Shaping a nanobody against a bacterial amidohydrolase

A phenylalanine sits on a short helix of this bacterial amidohydrolase, with alanines and an aspartate beside it and a glycine and an isoleucine in the loop just beyond. This patch is the site for a 115-residue nanobody, which we follow through a series of mutants. The structures are all models, so read every effect on binding as a prediction and never as a measurement.

The target sequence is: MPTPSHAPTVDTHVHAGLTKYEPVESLIDQMGHHGVDHAVLVQHMGMFDNDYLIDCARRHPGRFAIACLVNPEDPHATATLEAIVGTHPAVQGIRLYLADLFAGIPGAIALWDKANDLGLNITMAGTLAHLASGEMVATVRRFTKARLHVEHLSHPNPREDAPYPTYQRALALSAFDNTVLKVSGFYSFTTSPWSPYFDTLRFVDMALKAYGPERMMWGSDFPPVSGREGYGNAITFGRTHIPIADSHLRSALMGGTAMKYWKFDTTA

The starting nanobody is: QVQLVESGGALVQPGGSLRLSCAASGFTSMDDVYRWYRQAPGKEREWVAGMVNLGGRTSYEDSVKGRFTISRDDARNTVYLQMNSLKPEDTAVYYCNVLSTGDYWGQGTQVTVSS

Folding the sequences together gives this model.
Amino acid sequence: MPTPSHAPTVDTHVHAGLTKYEPVESLIDQMGHHGVDHAVLVQHMGMFDNDYLIDCARRHPGRFAIACLVNPEDPHATATLEAIVGTHPAVQGIRLYLADLFAGIPGAIALWDKANDLGLNITMAGTLAHLASGEMVATVRRFTKARLHVEHLSHPNPREDAPYPTYQRALALSAFDNTVLKVSGFYSFTTSPWSPYFDTLRFVDMALKAYGPERMMWGSDFPPVSGREGYGNAITFGRTHIPIADSHLRSALMGGTAMKYWKFDTTA
Amino acid sequence: QVQLVESGGALVQPGGSLRLSCAASGFTSMDDVYRWYRQAPGKEREWVAGMVNLGGRTSYEDSVKGRFTISRDDARNTVYLQMNSLKPEDTAVYYCNVLSTGDYWGQGTQVTVSS
């Protein structure tokens, strides 16, 4: 397979499954149609069996990295995480829930500690309120070996009054070197009935100022995006509508940034 | 404006029981985090118990584990702290905290365990 002469395109937030969502073949069709080179398979809520995602990475070498999920109620949660990471080099991250951490759930705390010790990518499932909290600042200061991925543009609330003080507090996490922002999930914070979601650019402008494209990474949120604006409109928004004039910085958003955090050439 | 109203604090003999209540108006999300804190005289406020709304996962500070239970009544939008086998060292002002659309705190309720 020839090496591209330009920066690759990476989709940093996708799901695949046999009982929820769609088989990986549906994602591969979208990737092929839209020139997407790599994707990060994020395990969905409640699915603690990561074998299917690992199988997807085995069947499609060079295409995928994986953010796994581990049950925080498993008395062996940290050993389970270590075993999953050891199963295949595509397993480079874990999805962790801020609510469990802030509630003090022992297995969640142990998983955060273990993921940090392993230097994993942690994709953080949570809300604007979680991200804007004082506990979030403490979390970012505590877990400095991990790389903390903030999901879905920090979940801006379209009903918050300008100048968006809660969103500003969430974006202040950009001051810490261990955070990076996923630019995804636009359907969840738009007030527009249809694409393009130009109303969301008010939040994008703030995020660009806080993080910059070299700390931002595009993601589709496929398959949920298929019931909203669709994969094609989601990638077009990142490629053309987000206001980045510099082509190198746009390439960073669309894949270059992601390549700093995720390794896709993991075969021996 | 969201308000948390704690109740149930009292004077109790060692070995007794109390149930603290924290009534909240209007907010339910699967991501809500419910916590109880306490502050003894001359001490810093310390975490006592926590609960995630969806799934009902709970956690407790070691000294109260097995004696205290955090729970929620969905219909009443009320968080409880059931405190059994109370000891003099449990004497403190108890605070309800809810992390939901914002970070909300109650005014506190006094629990006194006196022999």
């Amino acid at each position: 397979m020839p090496t591209p002469s330009h920066a690759p395109t990476v989709d940093t937030h996708v799901h695949a499954g046999l009982t929820k969502y769609e088989p990986v073949e549906s994602l591969i069709d979208q990737m092929g149609h839209h020139g997407v080179d790599h994707a990060v398979l994020v395990q969905h809520m409640g699915m603690f069996d990561n074998d299917y995602l690992i199988d997807c990475a085995r069947r499609h070498p060079g295409r995928f990295a994986i953010a796994c999920l581990v049950n925080p109620e498993d008395p062996h949660a940290t050993a389970t995480l270590e075993a999953i990471v050891g199963t295949h080099p595509a397993v480079q991250g874990i999805r962790l829930y801020l609510a469990d951490l802030f509630a003090g759930i022992p297995g969640a705390i142990a998983l955060w500690d273990k993921a940090n010790d392993l230097g994993l990518n942690i994709t953080m499932a949570g809300t604007l309120a979680h991200l804007a909290s004082g506990e979030m600042v403490a979390t970012v200061r505590r877990f400095t070996k991990a790389r903390l991925h903030v999901e879905h543009l920090s979940h801006p609330n379209p009903r918050e009054d300008a100048p968006y003080p809660t969103y500003q507090r969430a974006l202040a996490l950009s001051a810490f070197d261990n955070t990076v922002l996923k630019v995804s999930g636009f359907y969840s914070f738009t007030t527009s009935p249809w694409s393009p979601y130009f109303d969301t650019l008010r939040f994008v402008d703030m995020a660009l100022k806080a993080y910059g494209p070299e700390r931002m990474m595009w993601g589709s949120d496929f398959p949920p995006v298929s019931g909203r604006e669709g994969y094609g409109n989601a990638i077009t928004f990142g490629r053309t509508h987000i206001p980045i004039a510099d082509s190198h910085l746009r390439s960073a958003l669309m894949g270059g940034t992601a390549m700093k955090y995720w390794k896709f050439d993991t075969t021996a | 404006q969201v308000q948390l109203v704690e109740s149930g604090g009292a004077l109790v003999q060692p070995g007794g029981s109390l149930r603290l209540s924290c009534a909240a108006s209007g907010f339910t999300s699967m991501d809500d985090v419910y916590r109880w804190y306490r502050q003894a005289p001359g001490k810093e406020r310390e975490w006592v118990a926590g609960m995630v709304n969806l799934g009902g996962r709970t956690s407790y500070e070691d000294s109260v584990k097995g004696r205290f239970t955090i729970s929620r009544d969905d219909a009443r939008n009320t968080v409880y702290l059931q405190m059994n086998s109370l000891k003099p060292e449990d004497t403190a002002v108890y605070y309800c905290n809810v992390l939901s659309t914002g970070d909300y705190w109650g005014q506190g309720t006094q629990v006194t365990v006196s022999s």

Numbering runs sequentially along each chain, with no antibody scheme. That phenylalanine is the target's Phe102, and the nanobody meets it with Val33 and Arg35 of CDR1 and Leu99 of CDR3. Elsewhere in CDR1, Met30 and Asp31 reach the target's Met45 and Thr127. From CDR2, Val52, Arg57 and Ser59 lie along the target's stretch from Ala99 to Ile105. Each mutant is built on the working design, the best so far, and compared with it.

The first mutant, Thr28Ile/Asp31Leu, leaves computed binding about level. Both changes are in CDR1, where position 28 makes no lasting contact with either side chain. Leu31 keeps the aspartate's contact with the target's Thr127 and adds Gly126. The backbone hydrogen bond to the target's His130 survives, as it can when a bond needs no particular side chain. Farther off, Arg57 gains a salt bridge to the target's Glu73, but the added contacts bring no clear benefit, and the starting sequence stays.

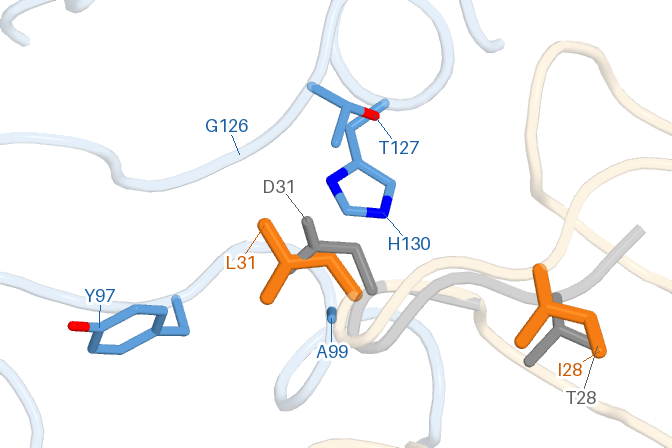
Asp31Leu and Thr28Ile with the target's Tyr97, Gly126, Thr127 and His130, showing old side chains in gray, new ones in orange and target residues in blue. These views use one predicted model apiece and draw its polar contacts as dashes; only those that persist from model to model count as bonds in the text.

With Arg57Glu/Leu99Asp, computed binding goes down sharply, and the model no longer places the nanobody reliably. Arg57 had formed a salt bridge with the target's Asp100 and rested against Glu73, so a glutamate would face acids. Leu99 had covered the target's Phe102 and His130, where an aspartate would be costly to strip of water. Either change could account for the loss.

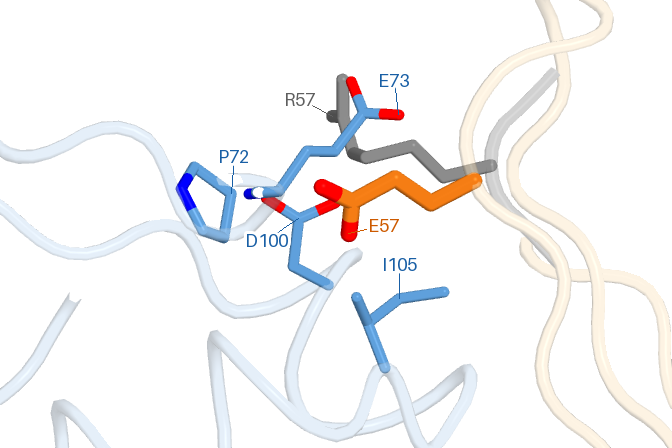
Arg57Glu laid onto the earlier design's pose, with the target's Pro72, Glu73, Asp100 and Ile105.

Arg35Leu/Ser59Arg also sends computed binding far down, leaving no dependable model of the complex. Arg35 had hydrogen-bonded to the backbone of the target's Phe102 and paired with Glu135, and leucine can do neither. Ser59 had bonded to the backbone of the target's Gly104, close against a loop that may have no room for arginine.

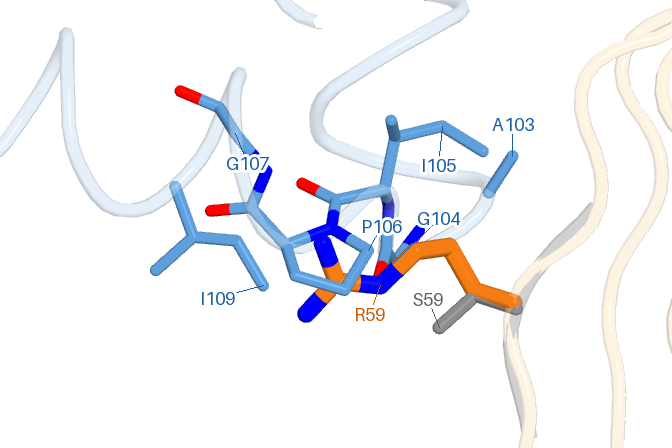
Ser59Arg laid onto the earlier design's pose, beside the target's Ala103, Gly104, Ile105 and Pro106.

For Asp31Phe/Val52Thr, computed binding goes up. Phe31 holds on to the target's Thr127 and His130 while reaching Met45 and Tyr97, whose sulfur and aromatic ring are good company for a phenyl group. Thr52 only grazes the target's Ala99 and Asp100, where valine sat firmly. The nanobody's Leu54 now meets Tyr97 too, and Arg57 picks up Pro72 and the Glu73 salt bridge. The enlarged hydrophobic cluster is a plausible explanation, though the two changes cannot be separated. This becomes the working design.

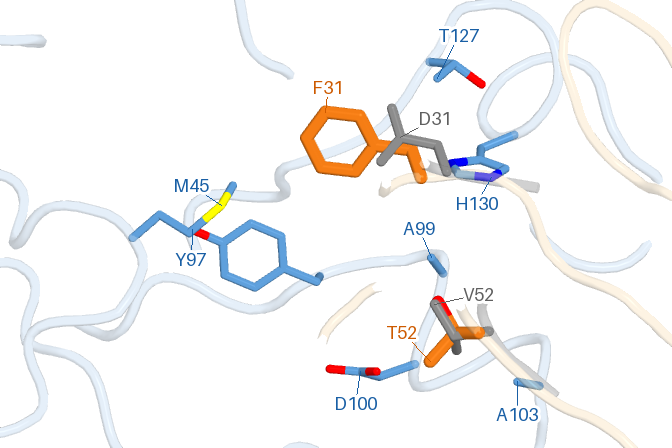
Asp31Phe and Val52Thr among the target's Met45, Tyr97, Ala99, Asp100 and Thr127.

Thr52Ala/Leu54Met, both in CDR2, raises computed binding again. Despite being smaller, Ala52 settles against the target's Asp100, which threonine only brushed. Met54 touches the same Met45 and Tyr97 as leucine did. Perhaps the short alanine lets the loop seat better, or the flexible methionine fits its neighbors more comfortably. Both changes are carried forward.

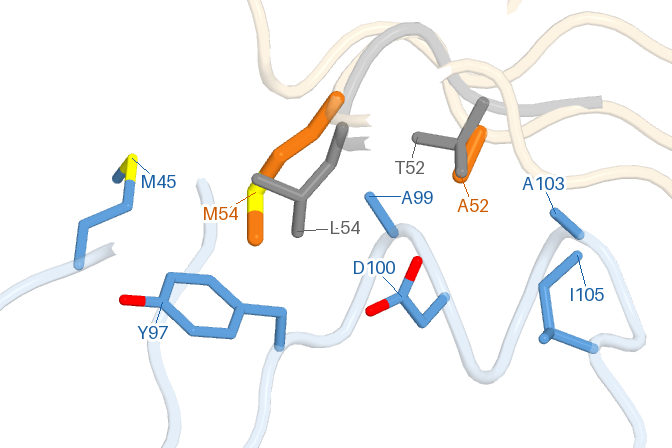
Leu54Met and Thr52Ala with the target's Met45, Tyr97, Ala99 and Asp100.

Computed binding hardly moves with Met30Asp/Asn53Ser. Met30 had leaned on the target's Met45, and aspartate keeps only a glancing contact. Position 53 in CDR2 has no steady partner before or after. The Met30 contact therefore seems dispensable, perhaps because Phe31 and Met54 also cover Met45. The working design is unchanged.

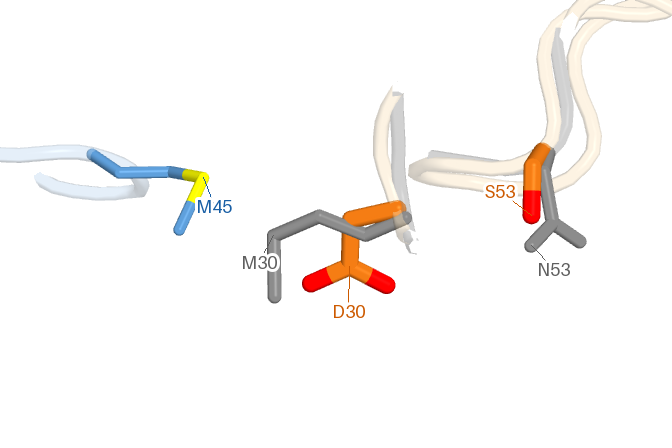
Met30Asp and Asn53Ser, with the target's Met45.

Phe31Leu/Met54Ile likewise gives about the same computed binding. Leu31 gives up the target's Met45 but keeps Tyr97, Thr127 and the His130 backbone bond, and adds Gly126. Ile54 takes over methionine's contacts with Met45 and Tyr97. This patch appears to accept several hydrophobic shapes, a reason not to credit the earlier gain to the aromatic ring alone. Phe31 and Met54 stay.

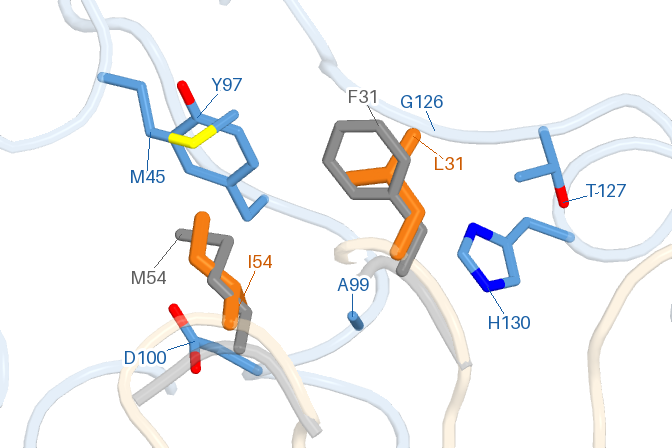
Phe31Leu and Met54Ile near the target's Met45, Tyr97, Gly126 and Thr127.

Ala52Ile/Thr101Val brings a large drop in computed binding. Ile52 touches the target's Ala99 as well as Asp100, while position 101 in CDR3 skims the target's Ala129 with either side chain. No lost contact explains the drop. A bulky branched residue may crowd the helix, which would fit the gains as position 52 went from valine to threonine to alanine, but Val101 cannot be ruled out.

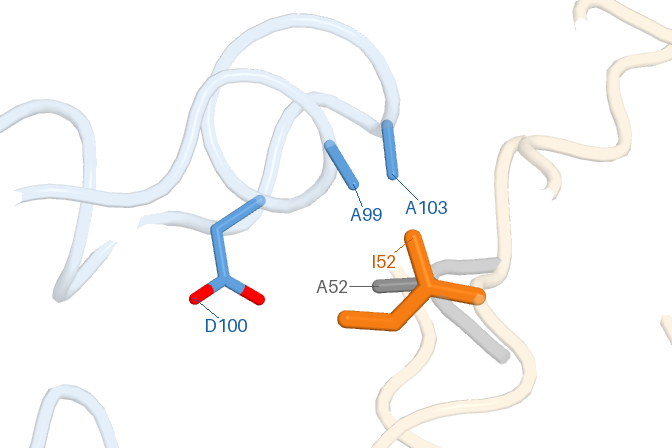
Ala52Ile against the target's Ala99, Asp100 and Ala103.

With Gly50Tyr/Gly102Leu, computed binding falls steeply and the nanobody's position becomes uncertain. Gly50 in CDR2 had lightly touched the target's Ala103, and Gly102 in CDR3 the target's Ala129. A light contact from glycine need not mean there is space to fill. The new side chains may collide with the target or disturb the nanobody's own backbone.

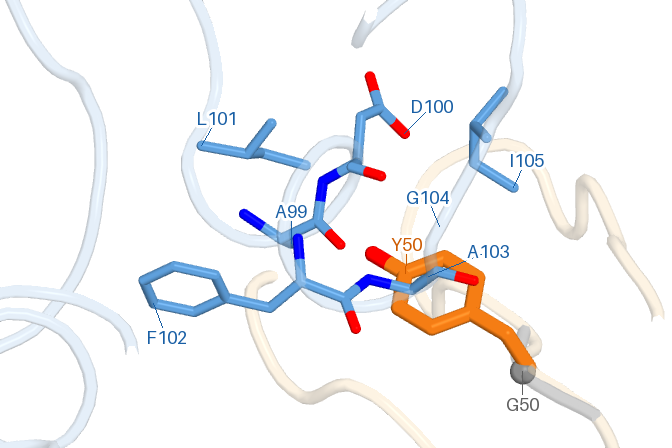
Gly50Tyr laid onto the earlier design's pose, beside the target's Phe102, Ala103 and Gly104.

Ser59Asn/Ser100Trp takes computed binding a long way down. Asn59 preserves the hydrogen bond to the target's Gly104 backbone, but trades serine's close fit against Gly104 and Ile105 for contact with Pro106. Trp100 in CDR3, for all its size, only skims the target's Thr127 and Ala129, just as serine did. A poorer fit at the loop or awkward bulk in CDR3 could be responsible, and keeping the hydrogen bond is not enough.

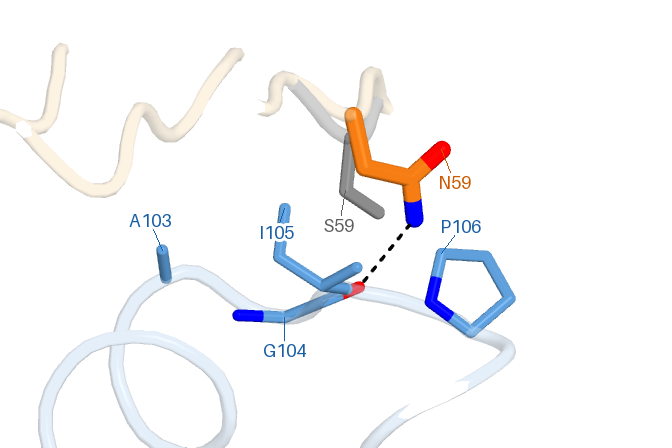
Ser59Asn along the target's Ala103, Gly104, Ile105 and Pro106.

Gly50Trp/Met54Ile lowers computed binding drastically, and no trustworthy placement emerges. Isoleucine at 54 was tolerated earlier alongside Leu31, so suspicion falls on the tryptophan. It puts the largest side chain where glycine lay next to the target's Ala103.

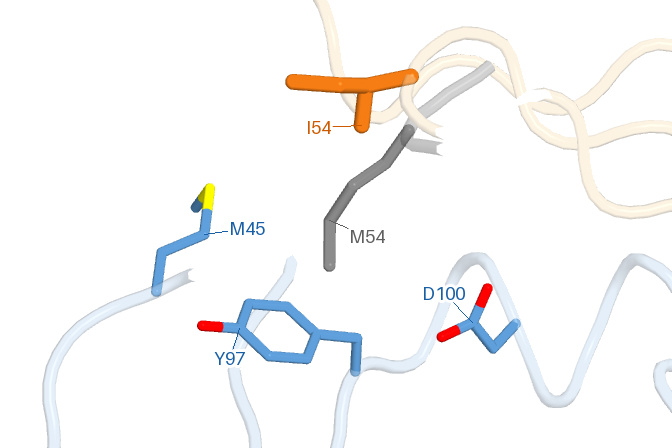
Met54Ile laid onto the earlier design's pose, with the target's Met45, Tyr97 and Asp100.

Computed binding also plunges for Phe31Pro/Ser59Trp, again without a reliable complex. Proline removes the ring that touched the target's Met45 and Tyr97, and its constrained backbone, which lacks an amide hydrogen, could upset the bond to His130. Tryptophan asks for much more room beside the target's Gly104 than serine did. Either could be enough.

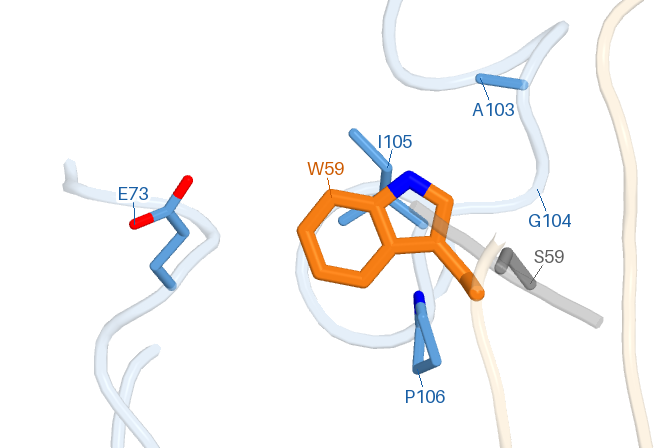
Ser59Trp with the target's Glu73, Gly104, Ile105 and Pro106.

Under Gly50Asn/Met54Leu, computed binding goes down heavily. Leu54 retains the target's Met45 and Tyr97, and Asn50 makes a new hydrogen bond to the backbone of the target's Ala103. But Arg35 loses its bond to the Phe102 backbone, and Ser59 shifts its bond from Gly104 to Ala103 and lets go of Ile105. Even a modest side chain at 50 seems to displace its neighbors, although the return to leucine may also cost something.

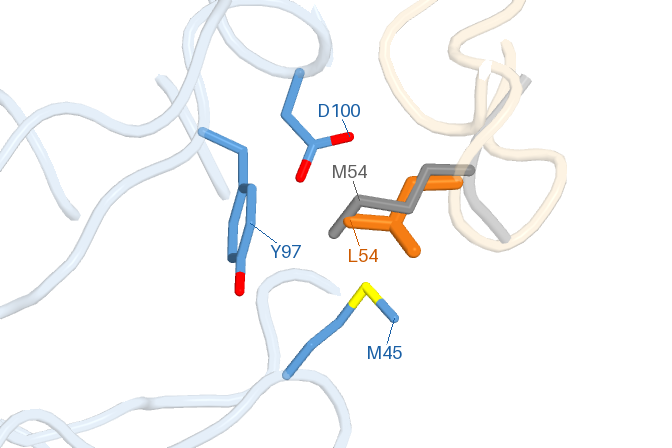
Met54Leu with the target's Met45, Tyr97 and Asp100.

Asn53Ser/Ser59Gly moves computed binding up. Position 53 still has no steady target contact. Gly59 gives up the hydrogen bond to the target's Gly104 and only brushes the stretch from Ala103 to Pro106, while the nanobody's framework residue Trp47 now rests on Gly104. Removing the side chain may let the surfaces approach more closely. Ser53 brought no gain when paired with Asp30, which points toward Gly59 without proving it. Both changes enter the working design.

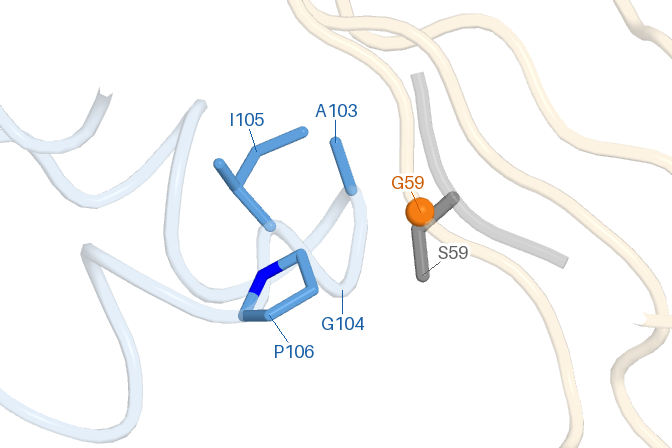
Ser59Gly beside the target's Ala103, Gly104, Ile105 and Pro106.

With Arg35Tyr/Ser100Thr, computed binding drops far below the working design. Tyr35 still bonds to the target's Phe102 backbone and lies against that residue, but the salt bridge to Glu135 becomes a hydrogen bond from a neutral group. Thr100 remains at the fringe, near the target's Ala129. Elsewhere, Phe31 loses the target's Tyr97 and Ala52 loses Asp100. The missing charge and a shifted fit are likely contributors, though threonine may play a part.

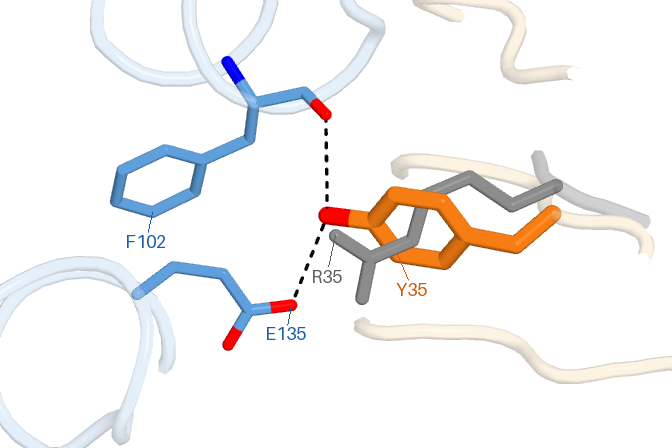
Arg35Tyr with the target's Phe102 and Glu135.

Gly50Leu/Ser100Gly cuts computed binding severely, and the model cannot settle on a placement. Leucine again adds bulk next to the target's Ala103, while glycine removes a serine that had little target contact and may loosen CDR3. Crowding at 50 would agree with the tyrosine, tryptophan and asparagine mutants.

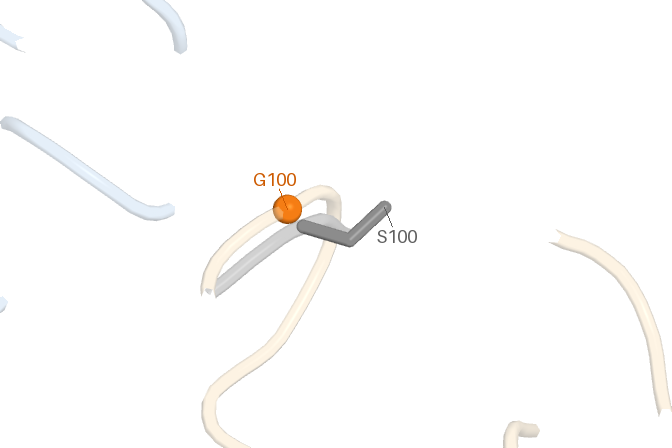
Ser100Gly laid onto the earlier design's pose, with no target residue close enough to be drawn.

The best design overall carries Asp31Phe/Val52Ala/Asn53Ser/Leu54Met/Ser59Gly. Its computed binding is far above that of the start, and its interface is modeled with confidence.

Its sequence is: QVQLVESGGALVQPGGSLRLSCAASGFTSMFDVYRWYRQAPGKEREWVAGMASMGGRTGYEDSVKGRFTISRDDARNTVYLQMNSLKPEDTAVYYCNVLSTGDYWGQGTQVTVSS

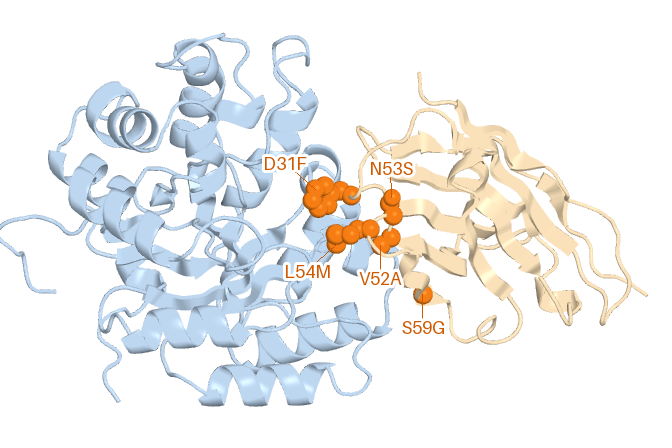
The whole final complex, with the target in pale blue, the nanobody in pale orange and side chains that differ from the start as orange spheres.

For this target, the predictions favor a nanobody that surrounds Phe102 with hydrophobic Val33 and Leu99, and keeps Arg35 to reach that residue's backbone and Glu135. A second positive charge, Arg57, suits the target's Asp100 and Glu73. Over the target's Met45 and Tyr97, they favor hydrophobic side chains at 31 and 54, with phenylalanine and methionine in the best design and leucine with isoleucine doing about as well. Position 31 also holds the backbone bond to the target's His130, while 28, 30 and 53 appear more forgiving.

Along the target's stretch from Ala99 to Pro106, the predictions favor small residues: glycine at 50, alanine at 52 and glycine at 59, with Trp47 resting on the target's Gly104. Since the changes all came in pairs, the cautions are inferences, but they argue against adding bulk at those small positions, removing either arginine's charge, putting an acid at 99 or proline at 31, and altering CDR3 positions 100 to 102.